Interviewer: The target is the DNA repair protein RadC from Erysipelotrichia.

Target sequence: MGKINELDPFDKPREKAKRFGIDRLKDEELLALIINSGTVGHSSLDIARDIMYEVHYLDGLLNQPYQYFKRFKGLKTTNALKLAAVMEIAKRIHHKQQLVYEKEVLVSTESLFKRYQMFLGSLKQEVLIVIILDKSKQIIHETTLYKGNSNTLSVDYREILRLLLLYNGHYFYLIHNHPQASLSPSKADIKFTKNLKEKSEHIGIKLLDHIIVCLRGYYSFFHDCTFIEEGNFEMNNKNC

Starting minibinder: SERAREQARMLQRVLELQQAAVAAKNRADRDRALRESRRVLEEIQRKFPGSEFAREVARHQRLLLQLVAQMERQ

The two are predicted to dock like this:
Amino acid sequence: MGKINELDPFDKPREKAKRFGIDRLKDEELLALIINSGTVGHSSLDIARDIMYEVHYLDGLLNQPYQYFKRFKGLKTTNALKLAAVMEIAKRIHHKQQLVYEKEVLVSTESLFKRYQMFLGSLKQEVLIVIILDKSKQIIHETTLYKGNSNTLSVDYREILRLLLLYNGHYFYLIHNHPQASLSPSKADIKFTKNLKEKSEHIGIKLLDHIIVCLRGYYSFFHDCTFIEEGNFEMNNKNC
Amino acid sequence: SERAREQARMLQRVLELQQAAVAAKNRADRDRALRESRRVLEEIQRKFPGSEFAREVARHQRLLLQLVAQMERQ
Repeated sequence: MGKINELDPFDKPREKAKRFGIDRLKDEELLALIINSGTVGHSSLDIARDIMYEVHYLDGLLNQPYQYFKRFKGLKTTNALKLAAVMEIAKRIHHKQQLVYEKEVLVSTESLFKRYQMFLGSLKQEVLIVIILDKSKQIIHETTLYKGNSNTLSVDYREILRLLLLYNGHYFYLIHNHPQASLSPSKADIKFTKNLKEKSEHIGIKLLDHIIVCLRGYYSFFHDCTFIEEGNFEMNNKNC
Repeated sequence: SERAREQARMLQRVLELQQAAVAAKNRADRDRALRESRRVLEEIQRKFPGSEFAREVARHQRLLLQLVAQMERQ
């Protein structure tokens, strides 16, 4: 008898797309469809999973040169160029959409407060958001880093540096909340901010500000000032 | 206005579900909160297509999913 190939019910992205539509594919299944074939013992889906493990979201691929993809086992120049081309197409479509409605929006400390005020101000857990910007100061990546509840987990500055390099960031912001709605930076926050600012500058990436956010306002580390929305007052801080 | 009040009510619901998902003690409760949050987002997108409000809530949902994924890696 000849060799018998068993079909895994869910390891054929092409068949899933044909039966149920391409919109039903998971992110790694879309990538696997583009890659098409892997190597012995390392399928196109395995390669796609390796990619998604590193970037977490498809957005992380938008600004990667084709050489970036060659770091993954089983990807050669042809597939690396195909992936880069798909990402370039997505970037051009996204850019057109941004031009239609973002002409009047500038990324600043105040605009980032408005952007995250409700999300961060409503959480009872301490959360840090890293906002990565390109050379034109447009946001190219947002990510949350969990800092813990009453016992602060130290956020590893190396993870932030990794993300900055991965997404080809030129500038970034840090934004976090205090669950007790304090707008005063802790000593740990000050030390972390100073260290990260120094390390990122050595690799040519500039921290533009770090802010603490709550529902009533924010504190800016770099301006050493507090903004309070209408009707509130914060003692011992300069107003922005 | 009635539009602003409706959006405020829907936002409040979203924020409650987001805190419920983060505070959940088990996966079943977390998944339930996440599914309900997604359902509310889909309703917002139907009622206010292309609006800044719909974009804001979609951003909150994306950030929530990132946060939950990180918490579960613990």

Designer: Every structure here, and every gain, loss or tie in binding, is a computed estimate rather than a measurement.

Interviewer: Rank the binder carrying L65→Y, L67→M and Q74→G against the starting design. Which binds more strongly?

Designer: The starting design is predicted to, so it remains the current lead. Y65 rests against target Y57, which leucine only grazes, and M67 adds target L123 to its neighbours. However, G74 gives up a faint contact with target Y146, binder Q70 stops packing against that ring, and binder H60 loses target M118. The blame cannot be assigned to any one mutation.

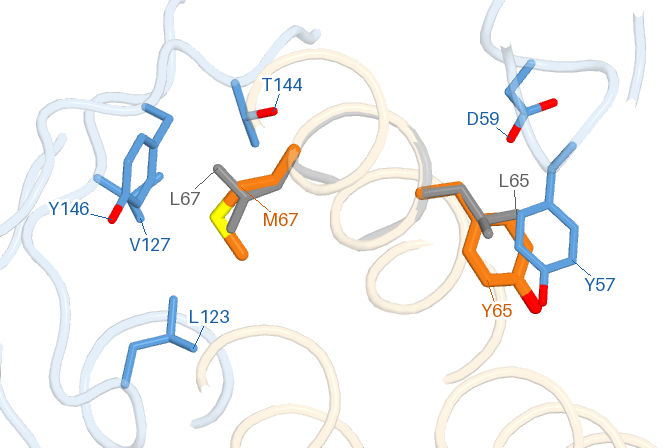
L67→M and L65→Y, with old side chains in gray, new ones in orange, and target residues including Y57, L123, V127 and Y146 in blue. Here and below, any dashes link polar atoms that lie close in one sampled model; the discussion ignores those that don't recur across predictions.

Interviewer: True or false: L67→V changes binding very little.

Designer: True, by prediction, and the lead keeps leucine. L67 lies against target V127 and Y146, and its backbone hydrogen-bonds to target T144. The shorter valine sits against target F119, V127 and T144, apparently trading one set of hydrophobic contacts for a comparable one.

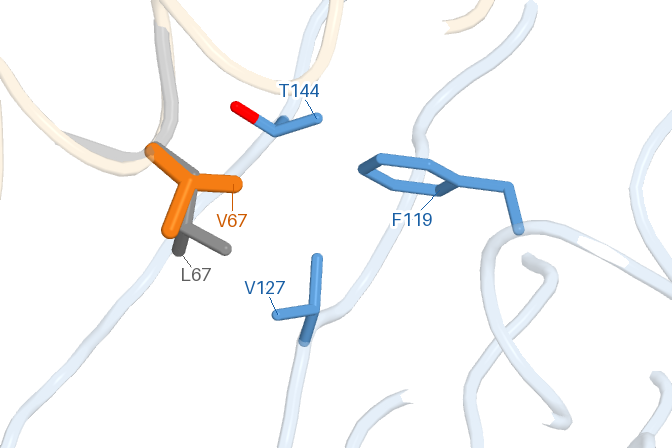
L67→V beside target F119, V127 and T144.

Interviewer: Could Q70→L boost binding?

Designer: No, predicted binding falls sharply, and the mutation is dropped. Glutamine lies along target L145 and Y146 and hydrogen-bonds to the Y146 backbone. The leucine variant cannot be placed reliably on the target. Perhaps this strand's available backbone groups suit a polar neighbour better than a purely hydrocarbon one.

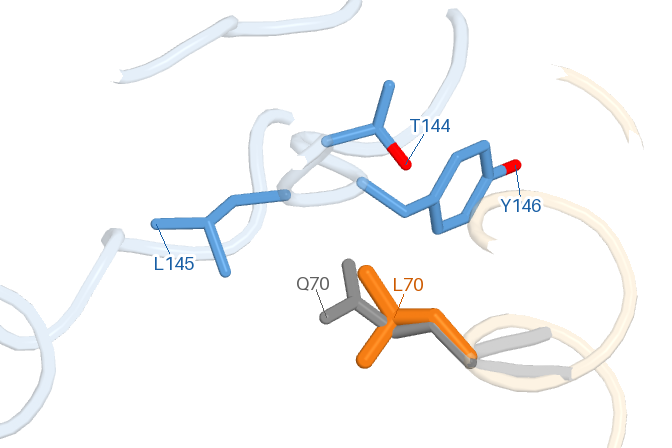
Q70→L overlaid on the earlier pose, near target T144, L145 and Y146.

Interviewer: Help me understand how S37→Y affects recognition of the target.

Designer: Modelled recognition improves, and this becomes the current lead. Position 37 is on the binder's second helix, where neither serine nor tyrosine makes lasting contact with the target. Elsewhere, binder R62 gains packing and a hydrogen bond with target H95, while binder L11 loses its packing against target M118. The effect may be indirect, and the contacts do not settle its cause.

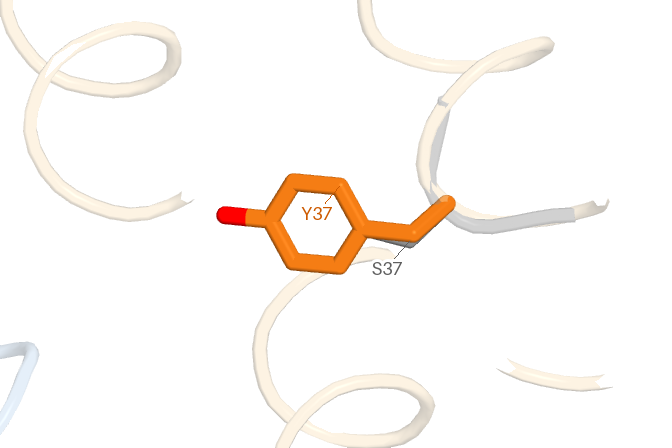
S37→Y, with no target residue close enough to draw.

Interviewer: Rate Q70→D: helps, hurts or neutral?

Designer: Neutral in the prediction, so the lead is unchanged. In the current lead, Q70 simply rests against target L145. Aspartate keeps that contact and hydrogen-bonds to the target's Y146 backbone, as binder Q74 now does too. Binder L63 and L67 lose contacts with target T144, which may cancel the gains.

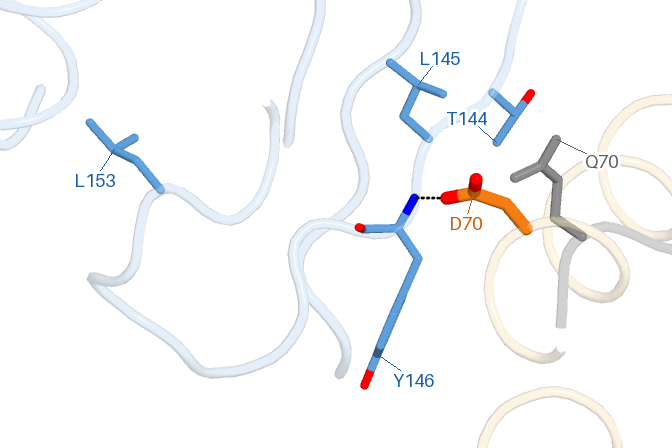
Q70→D beside target T144, L145, Y146 and L153.

Interviewer: Would R38→H, R62→F and L67→V together be a step backward?

Designer: Yes, a large predicted one, and they are discarded. No dependable bound arrangement emerges. Binder R38 has no stable target contact in the lead, but R62 hydrogen-bonds to target H95, which a phenylalanine side chain cannot do in the same way. Since L67→V alone is tolerated in the starting design, suspicion falls on the other two mutations or the combination.

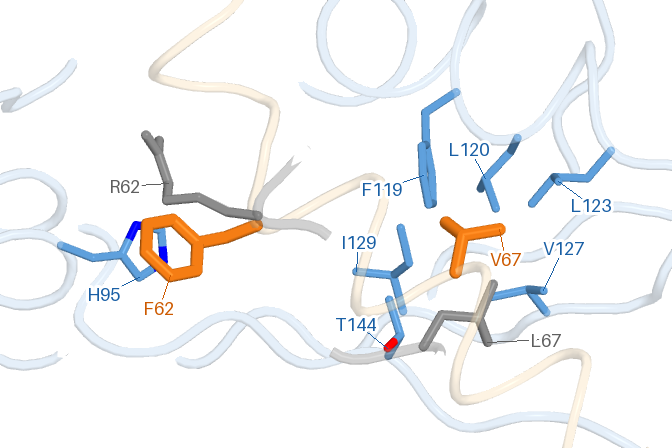
L67→V and R62→F overlaid on the earlier pose, near target H95, F119, V127 and T144.

Interviewer: Which binds more strongly, the M71→Q variant or the current lead?

Designer: The lead is predicted to be stronger, so methionine stays. Both side chains lean on target Y146 from the end of the third helix. Hydrogen bonds shift elsewhere: binder Q19 and R62 lose theirs to target Q125 and H95, while binder Q66 and Q70 gain bonds to target T144 and Y146. That exchange does not clearly explain the decline.

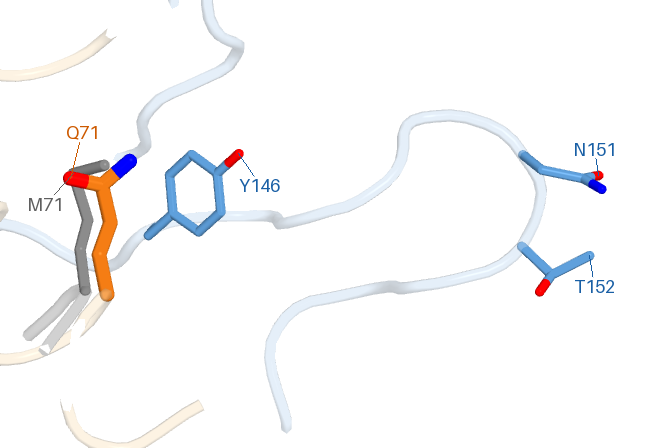
M71→Q beside target Y146, N151 and T152.

Interviewer: True or false: combining H60→Y, L67→V and Q70→D makes little difference.

Designer: False. Predicted binding improves, and all three join Y37 in the current lead. Where H60 touches only target F119, the larger tyrosine also reaches M118. V67 keeps target V127 and Y146 and adds packing against F119 and T144. D70 exchanges target L145 for Y146, hydrogen-bonding to its backbone.

Fuller coverage of this hydrophobic patch plausibly helps. It is tempting to credit Y60, since the other two are neutral separately, but no trial isolates it.

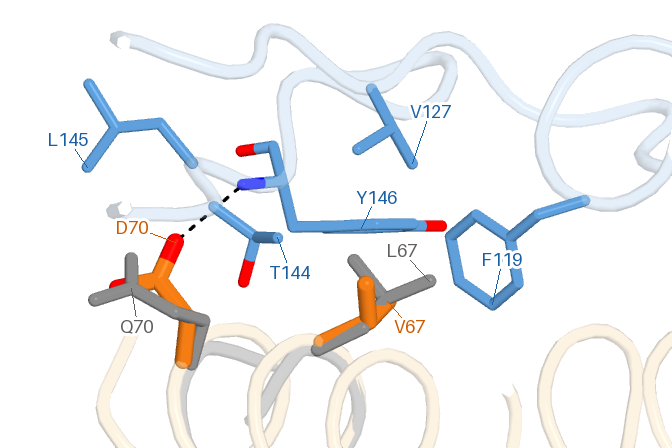
L67→V and Q70→D among target F119, V127, T144, L145 and Y146.

Interviewer: Could V22→A strengthen the binder's hold?

Designer: No, it is expected to weaken it greatly, so valine stays. From the first helix, V22 nestles against L123 and Q125 in a target loop. With alanine, the model finds no convincing placement. Removing two methyl groups probably leaves too little side chain to fill that space.

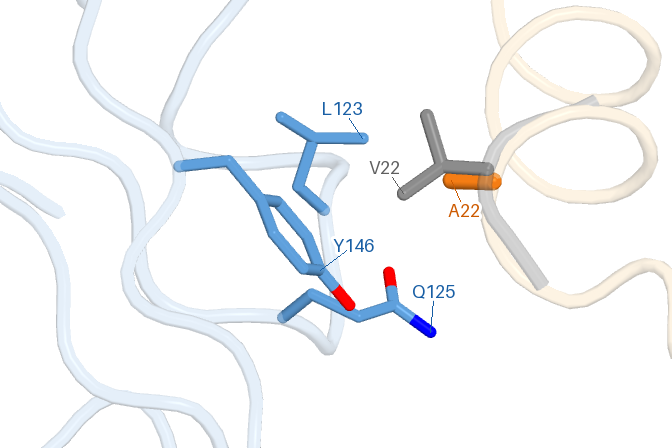
V22→A overlaid on the earlier pose, near target L123, Q125 and Y146.

Interviewer: I wonder what Q19→E does to recognition.

Designer: Predicted recognition suffers, and the lead keeps glutamine. Both residues lie against target K124 and hydrogen-bond to its backbone, but glutamate loses the bond to target Q125. An amide can both donate and accept hydrogen bonds, whereas a carboxylate only accepts, which may matter beside this loop.

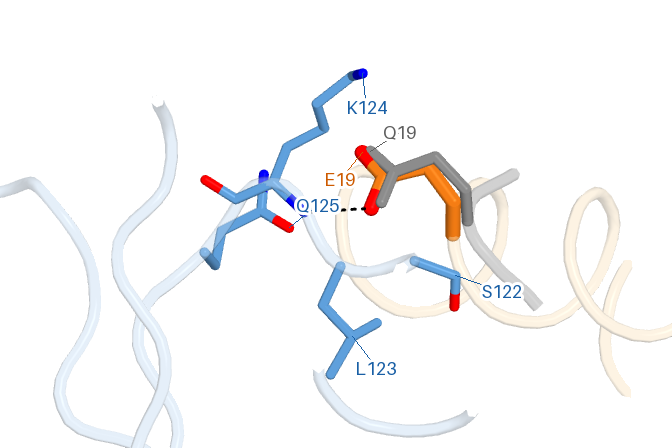
Q19→E beside target S122, L123, K124 and Q125.

Interviewer: How do you rate F53→L, Y60→F and M71→Q together: helpful, harmful or neutral?

Designer: Neutral, as computed, and none is carried forward. Binder position 53 has no persistent target contact either way. F60 covers target M118 and F119 as tyrosine does, suggesting that the ring matters more than its hydroxyl. Q71 still meets target Y146, and its earlier penalty does not show in this setting.

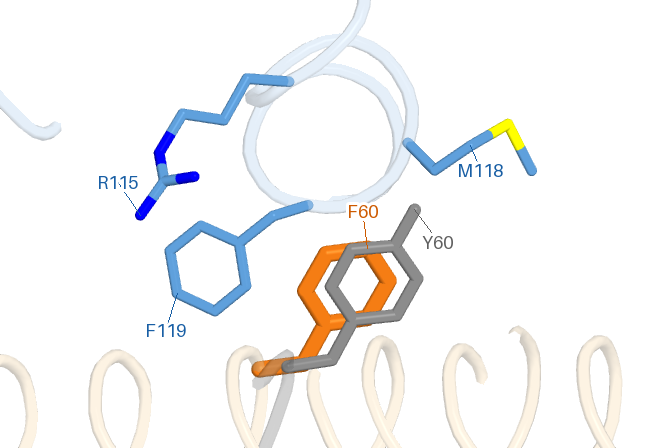
Y60→F beside target R115, M118 and F119.

Interviewer: Would A23→S, Y37→F and D70→S set the binder back?

Designer: No, the prediction is closer to standing still, and the lead stays. Binder position 23 only brushes target Q125 before and after, and position 37 remains off the interface. S70 preserves aspartate's contacts with target Y146, including the backbone hydrogen bond, and adds L145. A polar group seems sufficient there, without a negative charge.

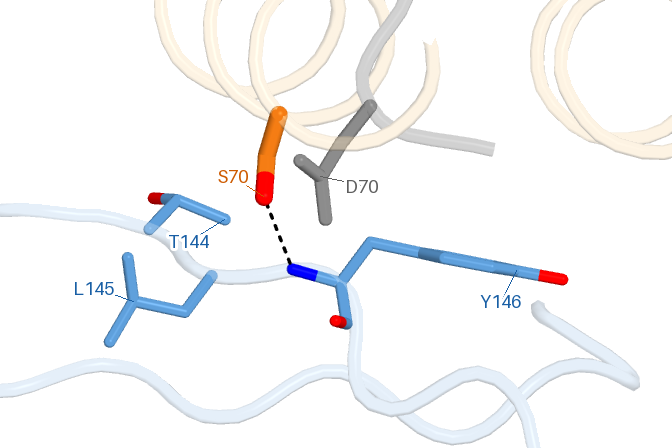
D70→S beside target T144, L145 and Y146.

Interviewer: Rank the variant with L11→M, D31→L and R55→H against the current lead.

Designer: The lead is far stronger in the prediction and is retained. Its L11 only skims target M118, but D31 forms a salt bridge with target R24, and R55 lies against target Y101. The variant has no trustworthy pose. Leucine removes the charge pairing and histidine has less reach than arginine, so either could contribute.

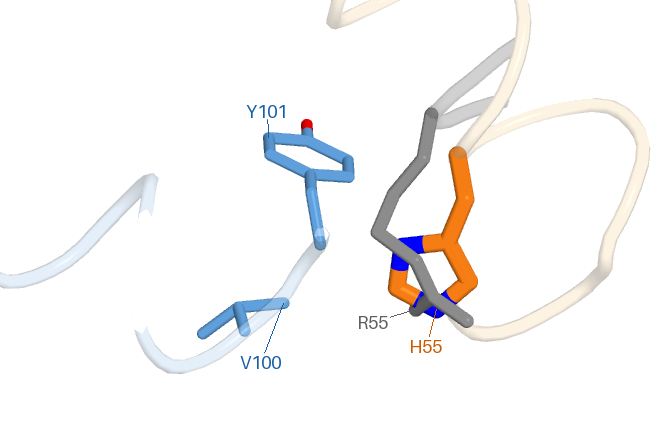
R55→H overlaid on the earlier pose, near target V100 and Y101.

Interviewer: True or false: R59→E, Y60→I and L63→F leave binding much as it is.

Designer: False. Computed binding deteriorates severely, with no reliable complex, and the set is dropped. In the lead, R59 hydrogen-bonds to the backbone of target R115 and lies against that residue despite their shared positive charge. Y60 covers target M118 and F119, while L63 fits against target Y116, F119 and E142.

Glutamate looks attractive on charge alone, but may forfeit arginine's contacts. The other mutations reshape the hydrophobic face, so the cause remains unresolved.

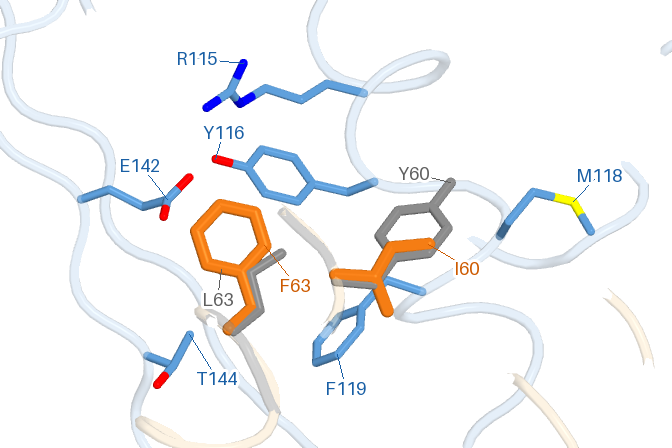
L63→F and Y60→I overlaid on the earlier pose, near target Y116, M118, F119 and E142.

Interviewer: Could R27→M, L34→F and R59→T raise affinity?

Designer: No, predicted affinity drops steeply, leaving the lead in place. Binder R27 and R59 sit near target R24 and R115 respectively, so removing their charges might ease repulsion, yet the variant's position on the target becomes uncertain. Threonine may be too short to reach the R115 backbone, or phenylalanine too bulky where binder L34 meets R24.

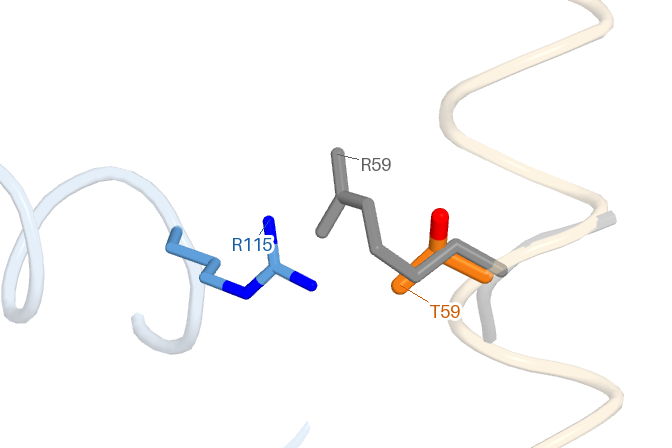
R59→T overlaid on the earlier pose, near target R115.

Interviewer: Can you explain the effect of L15→H, Q66→K and D70→W on recognition?

Designer: It suffers badly in the model, and none is kept. The binder shifts on the target. H15 retains target S122 but loses leucine's contact with M118. K66 forms a salt bridge with target E142 in place of glutamine's hydrogen bonds to T144. W70 lies against target L145 and Y146 without aspartate's bond to the backbone. The new charge pair and larger ring apparently cannot make up for the combined losses.

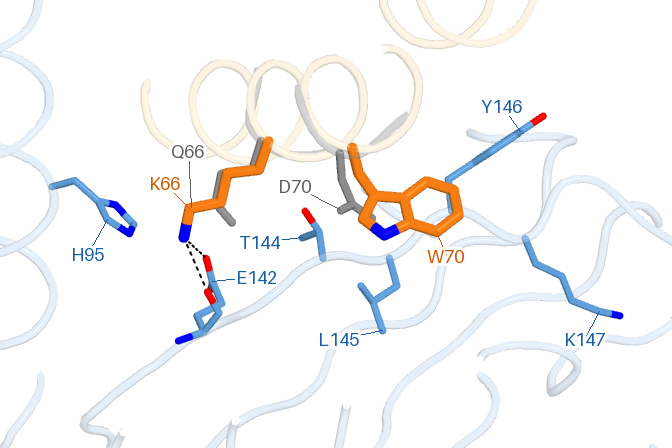
D70→W and Q66→K near target E142, T144, L145 and Y146.

Interviewer: Does the combination of V22→S, L63→I and L65→V help, hurt or do neither?

Designer: It hurts predicted binding greatly and is set aside, with no credible pose to inspect. Serine puts a small polar group where V22 meets target L123 and Q125, echoing the alanine trial. Isoleucine changes the branching where L63 meets target Y116 and F119, while L65 has only a glancing contact with target D23. Losing V22 could be enough, though the others may contribute.

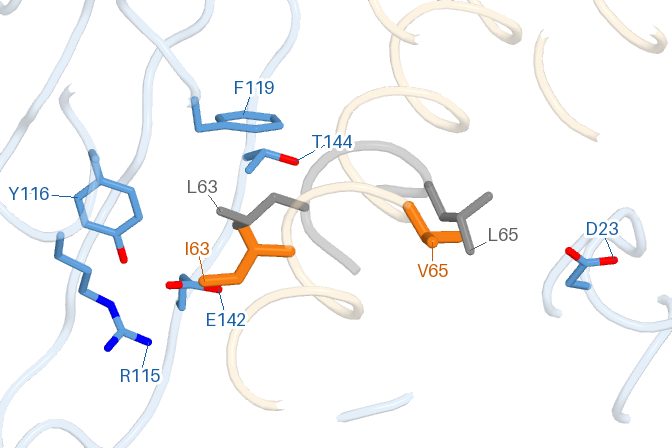
L63→I and L65→V overlaid on the earlier pose, near target D23, Y116, F119 and E142.

Interviewer: Would M71→R be a step backward?

Designer: No, predicted binding stays level, and the lead keeps methionine. The pose moves, but arginine still rests on target Y146. Its long side chain may stand in for methionine's against the aromatic ring.

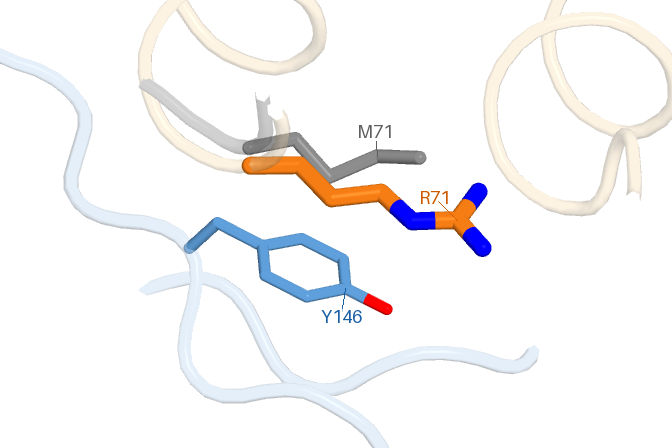
M71→R beside target Y146.

Interviewer: Which design comes out best overall?

Designer: The one carrying S37→Y, H60→Y, L67→V and Q70→D, which is predicted to bind far better than the starting design.

Its sequence: SERAREQARMLQRVLELQQAAVAAKNRADRDRALREYRRVLEEIQRKFPGSEFAREVARYQRLLLQVVADMERQ

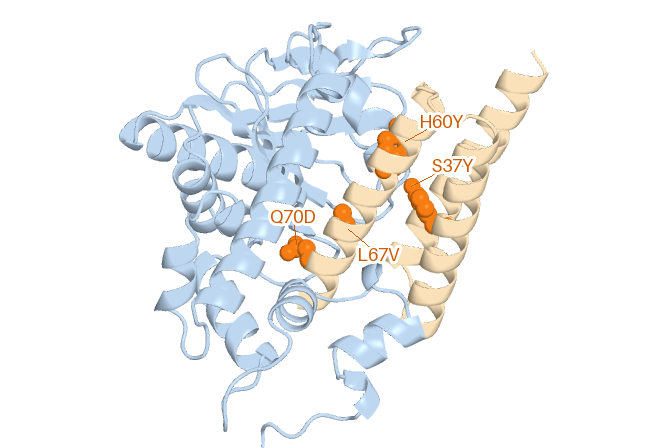
The whole final complex, with the target in pale blue, the binder in pale orange, and side chains that differ from the start as orange spheres.

Interviewer: What does this target want from a binder?

Designer: The predictions favor a hydrophobic face on the binder's third helix, centred on target F119: an aromatic ring at 60, leucine at 63, and valine or leucine at 67. Beside it, they favor polar partners for the target strand from T144 to Y146, with glutamine at 66 and aspartate, serine or glutamine at 70. Methionine or arginine at 71 can cover target Y146.

On the first helix, V22 and the amide of Q19 have direct support from single mutations. Tyrosine at 37 is also favored, although it lies off the interface. Binder L15, D31, L34, R55 and R59 extend the modelled interface, but like L63 and Q66 they change only in groups, so their individual importance is less certain.

The predictions argue against shrinking V22, making position 19 acidic or putting leucine at 70. They also suggest caution about giving up a hydrogen bond to the target's backbone for a seemingly better match of charges.